The target is a pyrin domain-containing protein from Colubroidea, possibly a single domain of it.

Target sequence: MVDALERLEERDIKMFKSKLRDVAVPRGNKIPRGRLENADRLDLVELLVEFYEEKAATLMITILEGMGCKKNASNLSKGMDVLKYN

Starting minibinder: SNNAEMALMASLVAAFLIRLVRYLEAKKKKSKKDKKLIARAEKKIAALEKLEKEMKELEKAGEEDKELEAEVEKTLLEAFMLIEEIFANIKASQ

Computed backbone of the complex, before any changes:
Amino acid sequence: MVDALERLEERDIKMFKSKLRDVAVPRGNKIPRGRLENADRLDLVELLVEFYEEKAATLMITILEGMGCKKNASNLSKGMDVLKYN
Amino acid sequence: SNNAEMALMASLVAAFLIRLVRYLEAKKKKSKKDKKLIARAEKKIAALEKLEKEMKELEKAGEEDKELEAEVEKTLLEAFMLIEEIFANIKASQ
Repeated sequence: MVDALERLEERDIKMFKSKLRDVAVPRGNKIPRGRLENADRLDLVELLVEFYEEKAATLMITILEGMGCKKNASNLSKGMDVLKYN
Repeated sequence: SNNAEMALMASLVAAFLIRLVRYLEAKKKKSKKDKKLIARAEKKIAALEKLEKEMKELEKAGEEDKELEAEVEKTLLEAFMLIEEIFANIKASQ
């Protein structure tokens, strides 16, 4: 059916998980590998909020930049900086 | 692959708003501001989900649409602004 589209989405999510696993948690242990392995998009968001709290949105931008979304992520990061400090 | 990346961003940011809406809806007593934020978030979730579908269709067709890309960028920025507003509201309620 549309298994190829599902495999693309799964690959992108898997790459996101890989990047998230490599990010150091500032105050704690790494996100448990078992929680990331089978996480869907809502589970990933819950993990981001749980471990990074108000910094979760910024971290998501950073990971997306690392995945090759550099043009869009850079524009978004600049908009976030302006909002926070102006 | 830019279309696929934008679809992923729209999907993850929509999921972020969904999680925050669930938090706000679960509050025992919702303020007027809580209800306003929920309504704004629901509109943005719908917009992001529509844009996700459109970016996936462009990817499937092997096409590029720079006006749609600009709309995704604008909507993502507005969604992040809203996420920050919701976090500030949650912190103020503690």

All structures and binding effects here were computational predictions, not measurements.

## Mutant 1: Phe87Tyr

Phe87Tyr was predicted to leave binding unchanged. In the binder's third helix, either ring lay against the target's loop residues Glu53 and Glu54. Tyrosine added a hydrogen bond to the Glu53 backbone, to no evident benefit, so the starting design remained the running best.

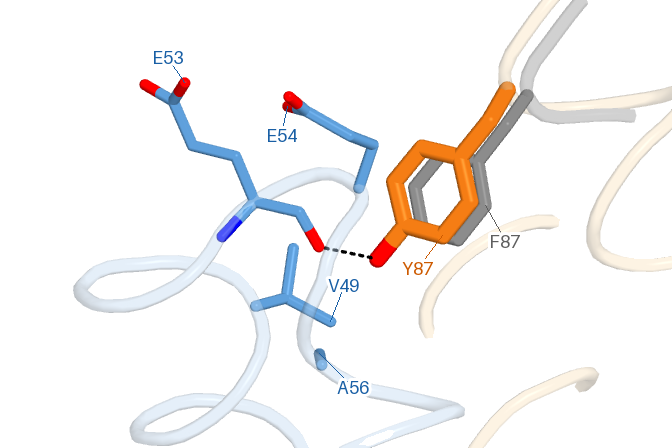
Phe87Tyr beside target Glu53 and Glu54, with the old side chain gray, the new one orange and target residues blue. Each close-up shows one of several predicted models, with close polar atoms joined by dashes; some don't hold up in repeat predictions, and the text doesn't count them.

## Mutant 2: Met81Ile

With Met81Ile, the modelled binder bound about as before. Both third-helix side chains touched target Leu83, suggesting that either hydrophobic shape would serve. Met81 stayed.

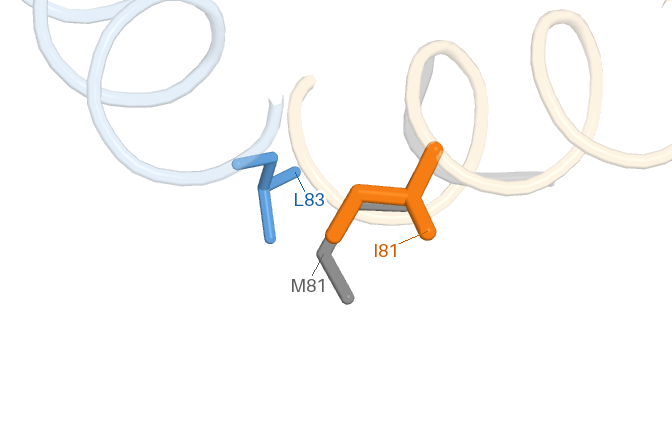
Met81Ile next to target Leu83.

## Mutant 3: Ser11Asp

Taken on its own, Ser11Asp appeared to disfavor binding in the prediction. Ser11, in the first helix, had touched and hydrogen-bonded to target Arg41. Aspartate might seem a natural partner for arginine, but the mutant could not be placed reliably, leaving the cause unclear. Serine stayed.

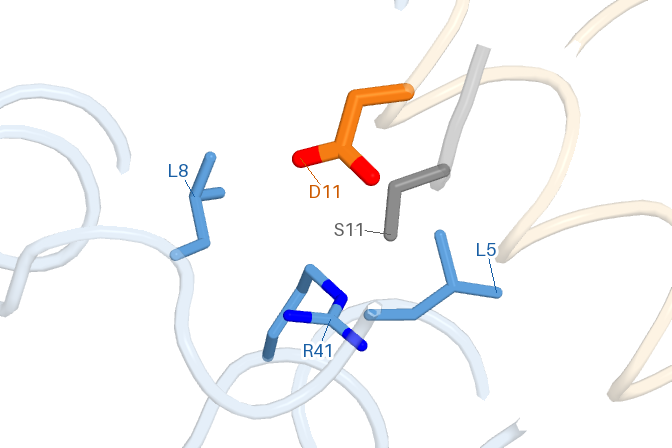
Ser11Asp with target Leu5, Leu8 and Arg41.

## Mutant 4: Lys60Met + Glu73Tyr

Lys60Met + Glu73Tyr was expected to make little difference. Both original residues only grazed the target. Met60, in the second helix, reached target Met1 and Leu5, while Tyr73, in the third, met target Asn75 and hydrogen-bonded to Asn72. Binder Phe80 and Glu84 lost contacts, perhaps offsetting the gains, and neither substitution was kept.

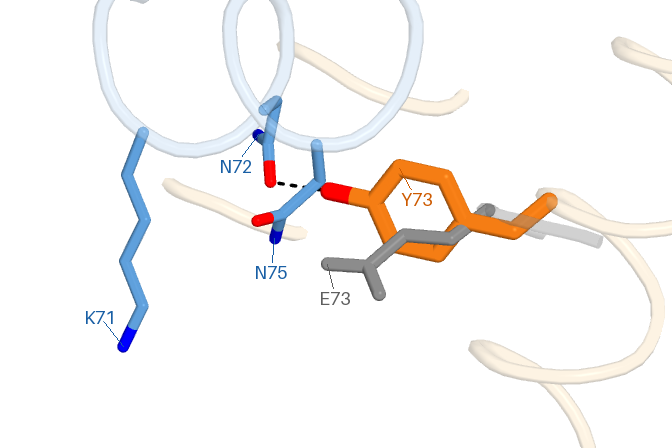
Glu73Tyr near target Lys71, Asn72 and Asn75.

## Mutant 5: Arg19Val

With Arg19Val, the binder was predicted to bind far more readily. Arginine, in the first helix, had rested on target Val45; valine covered Val45, Glu46 and Val49. A compact hydrophobic group probably suited the target's two valines better than a long, charged one. Binder Arg22 also gained a salt bridge to target Glu46. This became the running best.

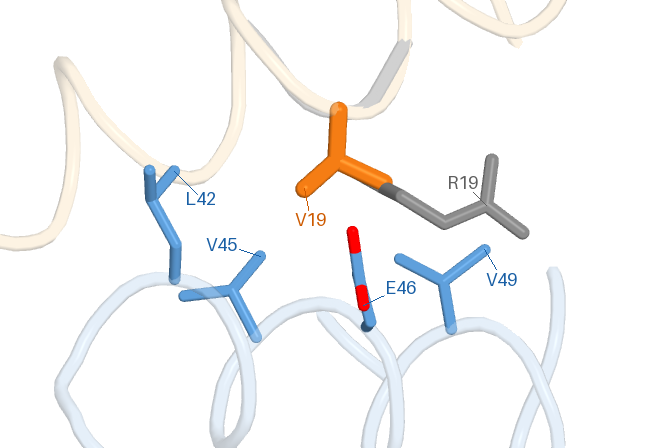
Arg19Val with target Val45, Glu46 and Val49, the old binder overlaid on the new pose.

## Mutant 6: Lys66Glu

By itself, Lys66Glu looked neutral for computed binding. Neither residue at this third-helix position made lasting contact with the target, which probably explained why reversing the charge mattered so little. Lys66 stayed.

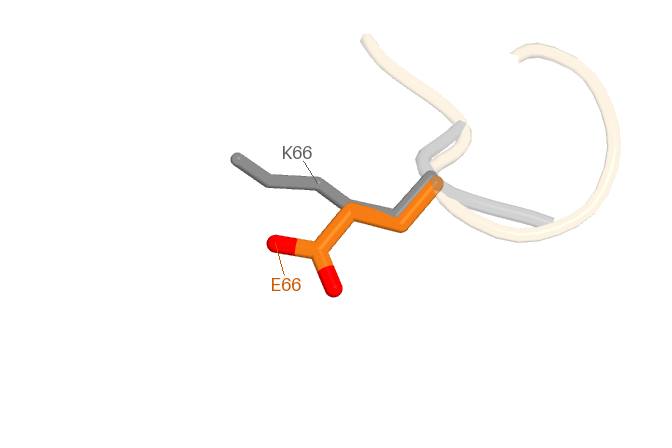
Lys66Glu, the old binder overlaid on the new pose, with no target residue near enough to draw.

## Mutant 7: Val19Trp + Arg22Phe

Val19Trp + Arg22Phe was predicted to weaken binding sharply, and no dependable pose emerged. Tryptophan may have been too bulky for valine's place against target Val45 and Val49, and phenylalanine could not replace the salt bridge to target Glu46. Either could have been responsible; both were dropped.

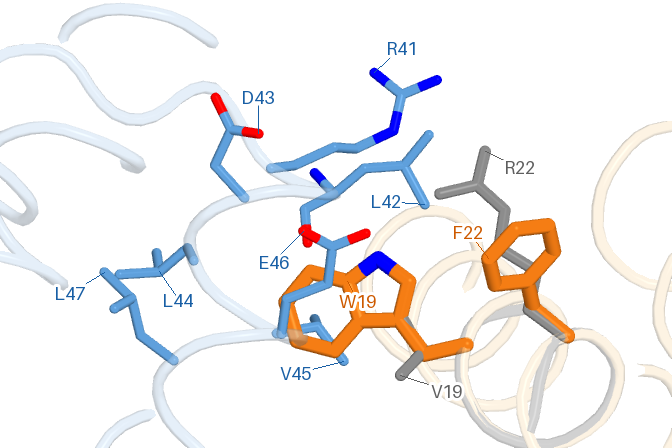
Val19Trp + Arg22Phe overlaid on the earlier pose, near target Leu42, Val45 and Glu46.

## Mutant 8: Glu5Arg + Val13Ala

Carrying Glu5Arg + Val13Ala, the modelled binder bound much as before. Early in the first helix, Arg5 traded glutamate's hydrogen bond to target Asn72 for contact with Gly68 and Cys69. Ala13 gave up only a faint touch on target Met60. The running best stood.

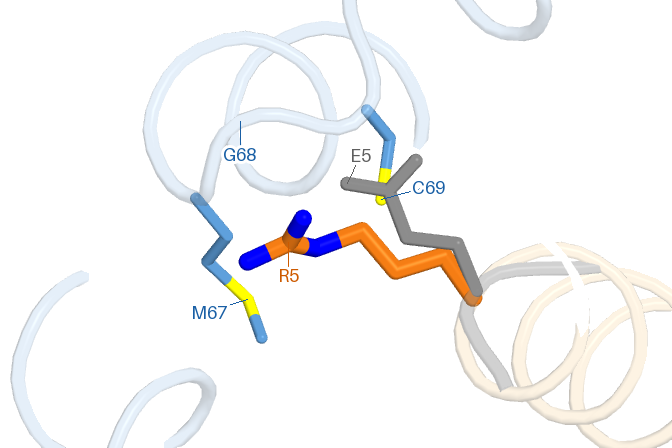
Glu5Arg near target Gly68 and Cys69, the old binder overlaid on the new pose.

## Mutant 9: Met9Phe + Leu12Trp

Together, Met9Phe + Leu12Trp appeared to favor predicted binding. Phe9 kept methionine's contact with target Leu64 and added Cys69, Asn72 and Ala73. Leu12 had touched target Phe16 and Met60; Trp12 also reached Arg41, Leu44, Val45 and Leu64. The two first-helix rings seemed to fill this largely hydrophobic surface more fully, though their shares could not be separated. Both joined the running best.

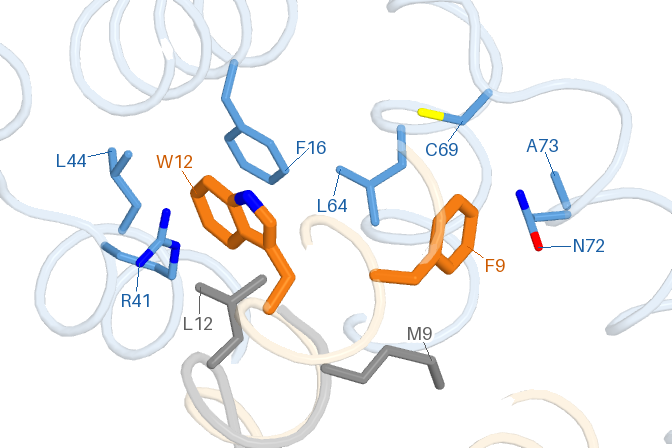
Met9Phe + Leu12Trp among target Phe16, Arg41, Leu44, Leu64 and Cys69.

## Mutant 10: Glu84Phe + Phe87Glu

Glu84Phe + Phe87Glu was expected to weaken binding greatly. Glu84 had only brushed target Met80. Phe84 took over Phe87's place against target Glu53 and Glu54, Glu87 made no steady contact, and the binder shifted. Moving the ring back a helical turn, or putting an acid near two others, may have upset the fit. Neither was kept.

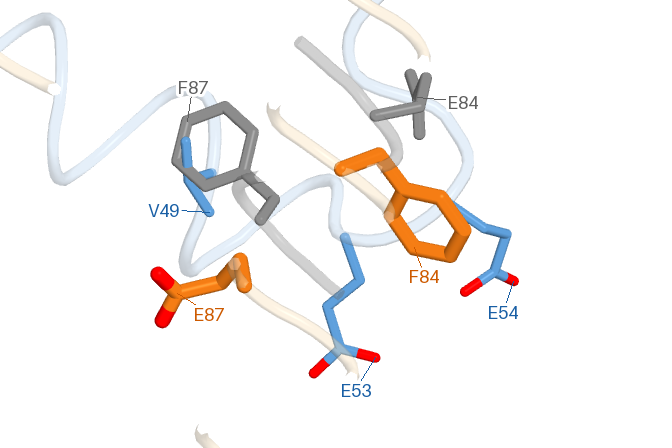
Glu84Phe + Phe87Glu near target Glu53 and Glu54, the old binder overlaid on the new pose.

## Mutant 11: Ala10Leu + Trp12Gln

With Ala10Leu + Trp12Gln, the binder was predicted to bind far less readily and had no trustworthy pose. Ala10 had made no regular contact, so the likelier cause was swapping tryptophan's broad hydrophobic face for a smaller, polar amide. The pair was discarded.

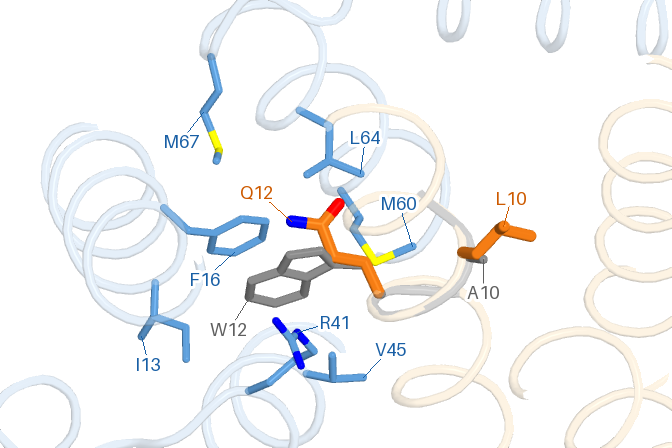
Ala10Leu + Trp12Gln overlaid on the earlier pose, with target Phe16, Val45, Met60 and Leu64.

## Mutant 12: Leu77Ile + Phe80Tyr

As a pair, Leu77Ile + Phe80Tyr appeared neutral in the prediction. Leu77 had touched target Leu76, Gly79, Met80 and Leu83; isoleucine retained only Met80. Tyr80 held on to target Ala57 and Ile61, lost Leu76 and Met80, and hydrogen-bonded to Thr58. This stretch of the third helix seemed tolerant, but the running best stood.

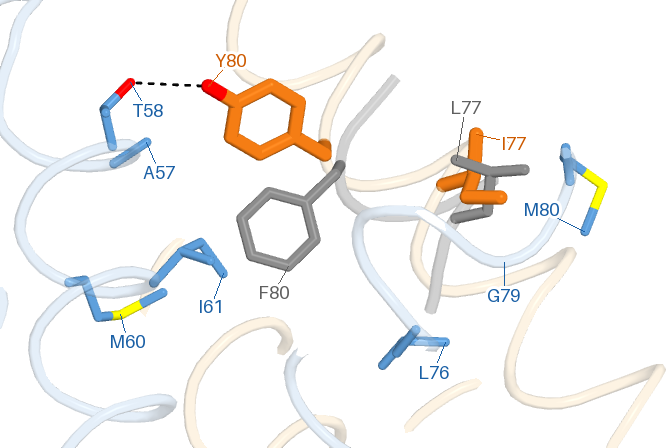
Leu77Ile + Phe80Tyr with target Ala57, Thr58, Ile61 and Met80.

## Mutant 13: Trp12Arg + Ile83Gln

Trp12Arg + Ile83Gln was predicted to weaken binding severely, and the binder could not be positioned with confidence. Ile83 had scarcely reached target Ala57. Arg12 would have put a positive charge among hydrophobic residues and beside target Arg41, making it the stronger suspect. Both were dropped.

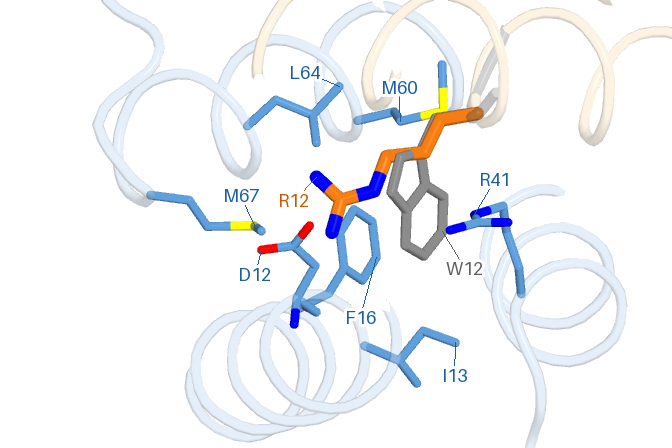
Trp12Arg overlaid on the earlier pose, with target Phe16, Arg41, Met60 and Leu64.

## Mutant 14: Leu77Met

With Leu77Met, computed binding stayed about level. Methionine preserved leucine's contacts with target Leu76, Gly79 and Leu83, though not Met80, again suggesting latitude in hydrophobic shape here. Leu77 stayed.

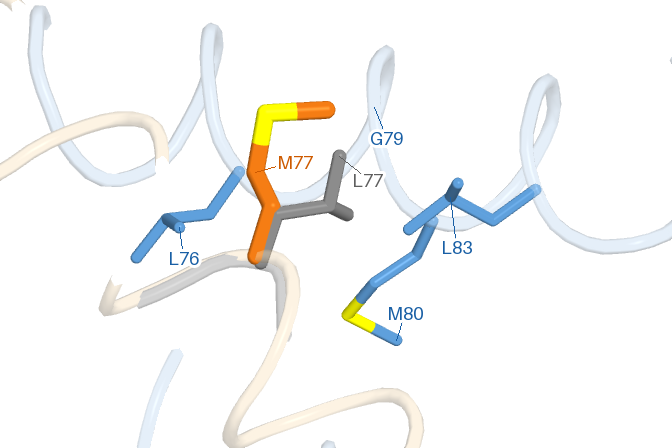
Leu77Met with target Leu76, Gly79, Met80 and Leu83.

## Mutant 15: Val19Ala + Arg22Asp

Taken together, Val19Ala + Arg22Asp appeared to disfavor predicted binding strongly. The binder shifted, Ala19 only skimmed target Leu8 and Val45, and Asp22 had no steady partner. Alanine was perhaps too small to stand in for valine, while aspartate replaced an attraction to target Glu46 with possible repulsion. Neither was kept.

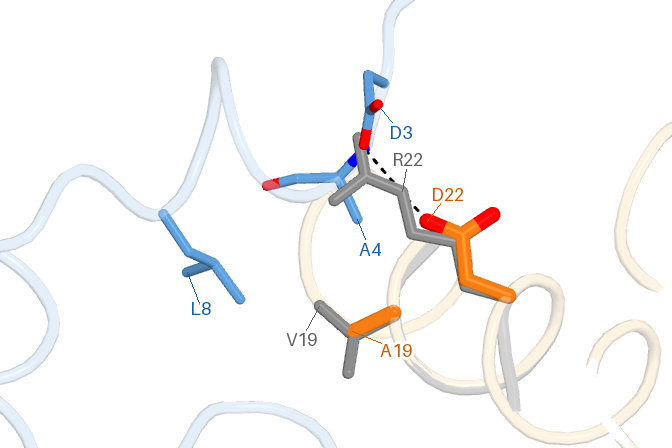
Val19Ala + Arg22Asp with target Asp3, Ala4 and Leu8, the old binder overlaid on the new pose.

## Mutant 16: Glu5Arg + Leu8Phe

Glu5Arg + Leu8Phe was expected to strengthen binding. Binder Leu8 had touched target Asp12 and Leu64; Phe8 lay across target Leu5, Leu8, Glu9 and Asp12, and binder Trp12 gained a hydrogen bond to that aspartate. Arg5 lost glutamate's contacts with target Cys69 and Asn72 and just brushed Gly68. The ring's wider reach seemed the likelier help, although it was never tested alone. Both entered the running best.

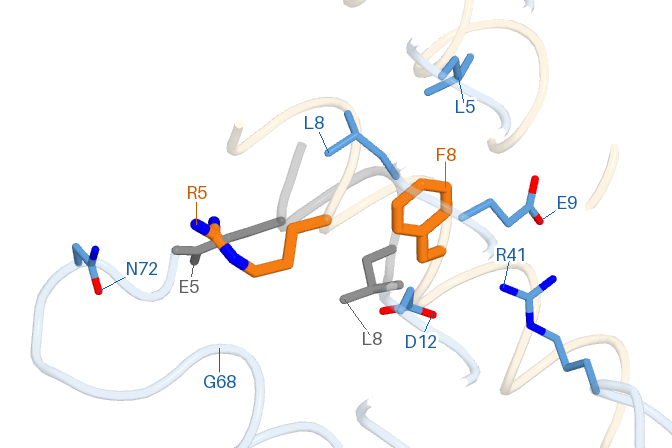
Glu5Arg + Leu8Phe with target Leu5, Leu8, Glu9, Asp12 and Gly68.

## Mutant 17: Ala15Val + Arg22Asn

With Ala15Val + Arg22Asn, the modelled binder bound less readily. Val15 added target Val45 to alanine's contacts with Arg41 and Leu42, but Asn22 lost the salt bridge to target Glu46. Binder Phe8 also left target Leu5, Leu8 and Glu9. Crowding or the missing charge could have been responsible, and both substitutions were dropped.

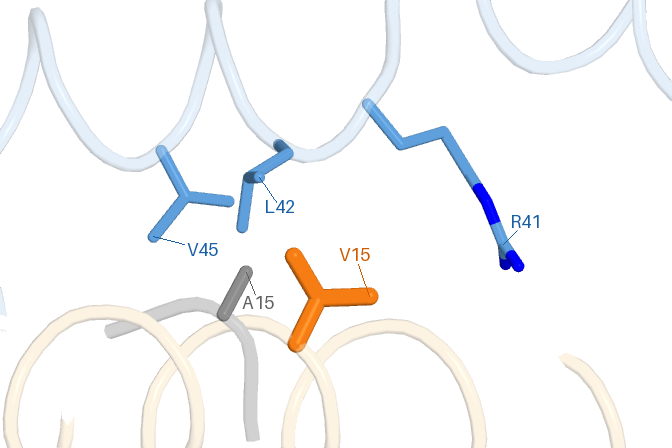
Ala15Val with target Arg41, Leu42 and Val45.

## Mutant 18: Asn2Tyr + Phe9Val

Jointly, Asn2Tyr + Phe9Val appeared to disfavor computed binding. Binder position 2 had no steady contact before or after. Val9 lost phenylalanine's hold on target Leu64 and Leu76, probably for lack of reach, and binder Phe8 moved toward target Leu64 and Met67. The running best stood.

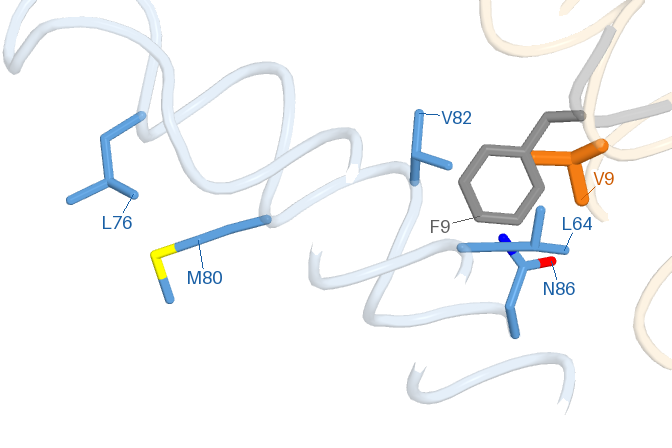
Phe9Val with target Leu64, Leu76 and Met80.

## Mutant 19: Phe9Met + Trp12Ala

Phe9Met + Trp12Ala was predicted to weaken binding. Met9 kept target Leu64 and exchanged Leu76 for Cys69. Ala12 touched only target Met60, giving up tryptophan's extensive packing and its hydrogen bond to target Asp12. Lost hydrophobic bulk was the likely cause, and neither substitution was kept.

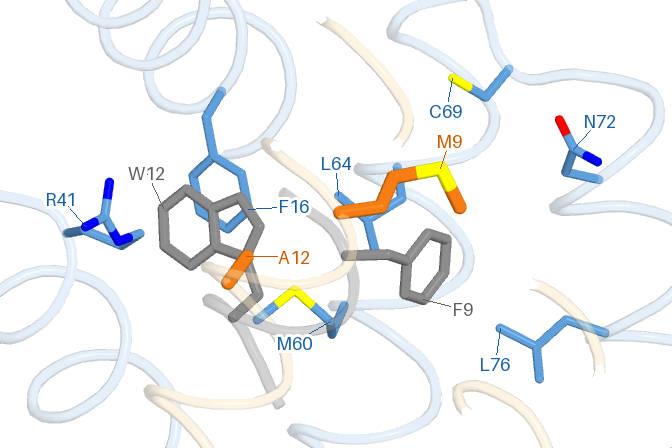
Phe9Met + Trp12Ala with target Phe16, Met60, Leu64, Cys69 and Leu76.

## What the predictions favored

The best design overall was mutant 16, carrying Glu5Arg + Leu8Phe + Met9Phe + Leu12Trp + Arg19Val, all in the first helix. It had a confidently modelled interface and was predicted to bind far better than the starting design.

Final sequence: SNNARMAFFASWVAAFLIVLVRYLEAKKKKSKKDKKLIARAEKKIAALEKLEKEMKELEKAGEEDKELEAEVEKTLLEAFMLIEEIFANIKASQ

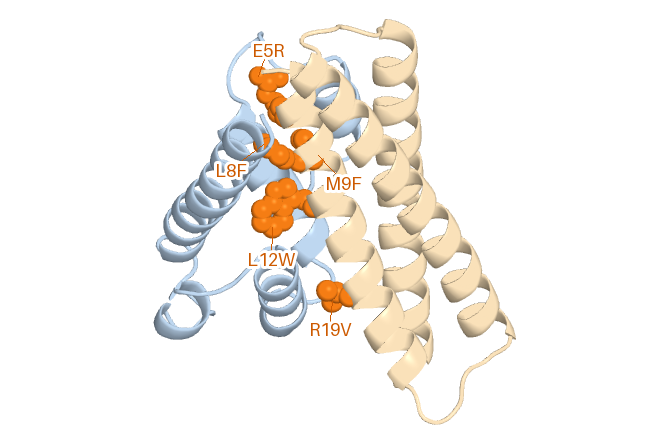
The final complex, with the target pale blue, the binder pale orange and side chains that differ from the start as orange spheres.

The predictions favored a hydrophobic face on the binder's first helix: Phe8 against target Leu5 and Leu8, Phe9 against Leu64 and Leu76, and Trp12 amid Phe16, Leu44, Val45 and Leu64. Binder Phe16, never varied, covered target Val45, Val49, Ala56, Ala57 and Met60. Further along, compact residues were preferred, with Ser11 and Ala15 by target Arg41 and Val19 on Val45 and Val49, followed by Arg22 paired with target Glu46.

The third helix added support through Leu77 on target Leu83, Phe80 on Ala57 and Ile61, and a ring at binder position 87 beside target Glu53 and Glu54. Conservative swaps there changed little, even when they added hydrogen bonds.

The predictions argued against aspartate at binder position 11, a small residue at 9, a polar, charged or tiny one at 12, arginine, tryptophan or alanine at 19, losing Arg22, and moving the ring from 87 to 84. Apart from Asp11 and Arg19, those warnings came from paired substitutions, so the blame on any one residue remained an inference.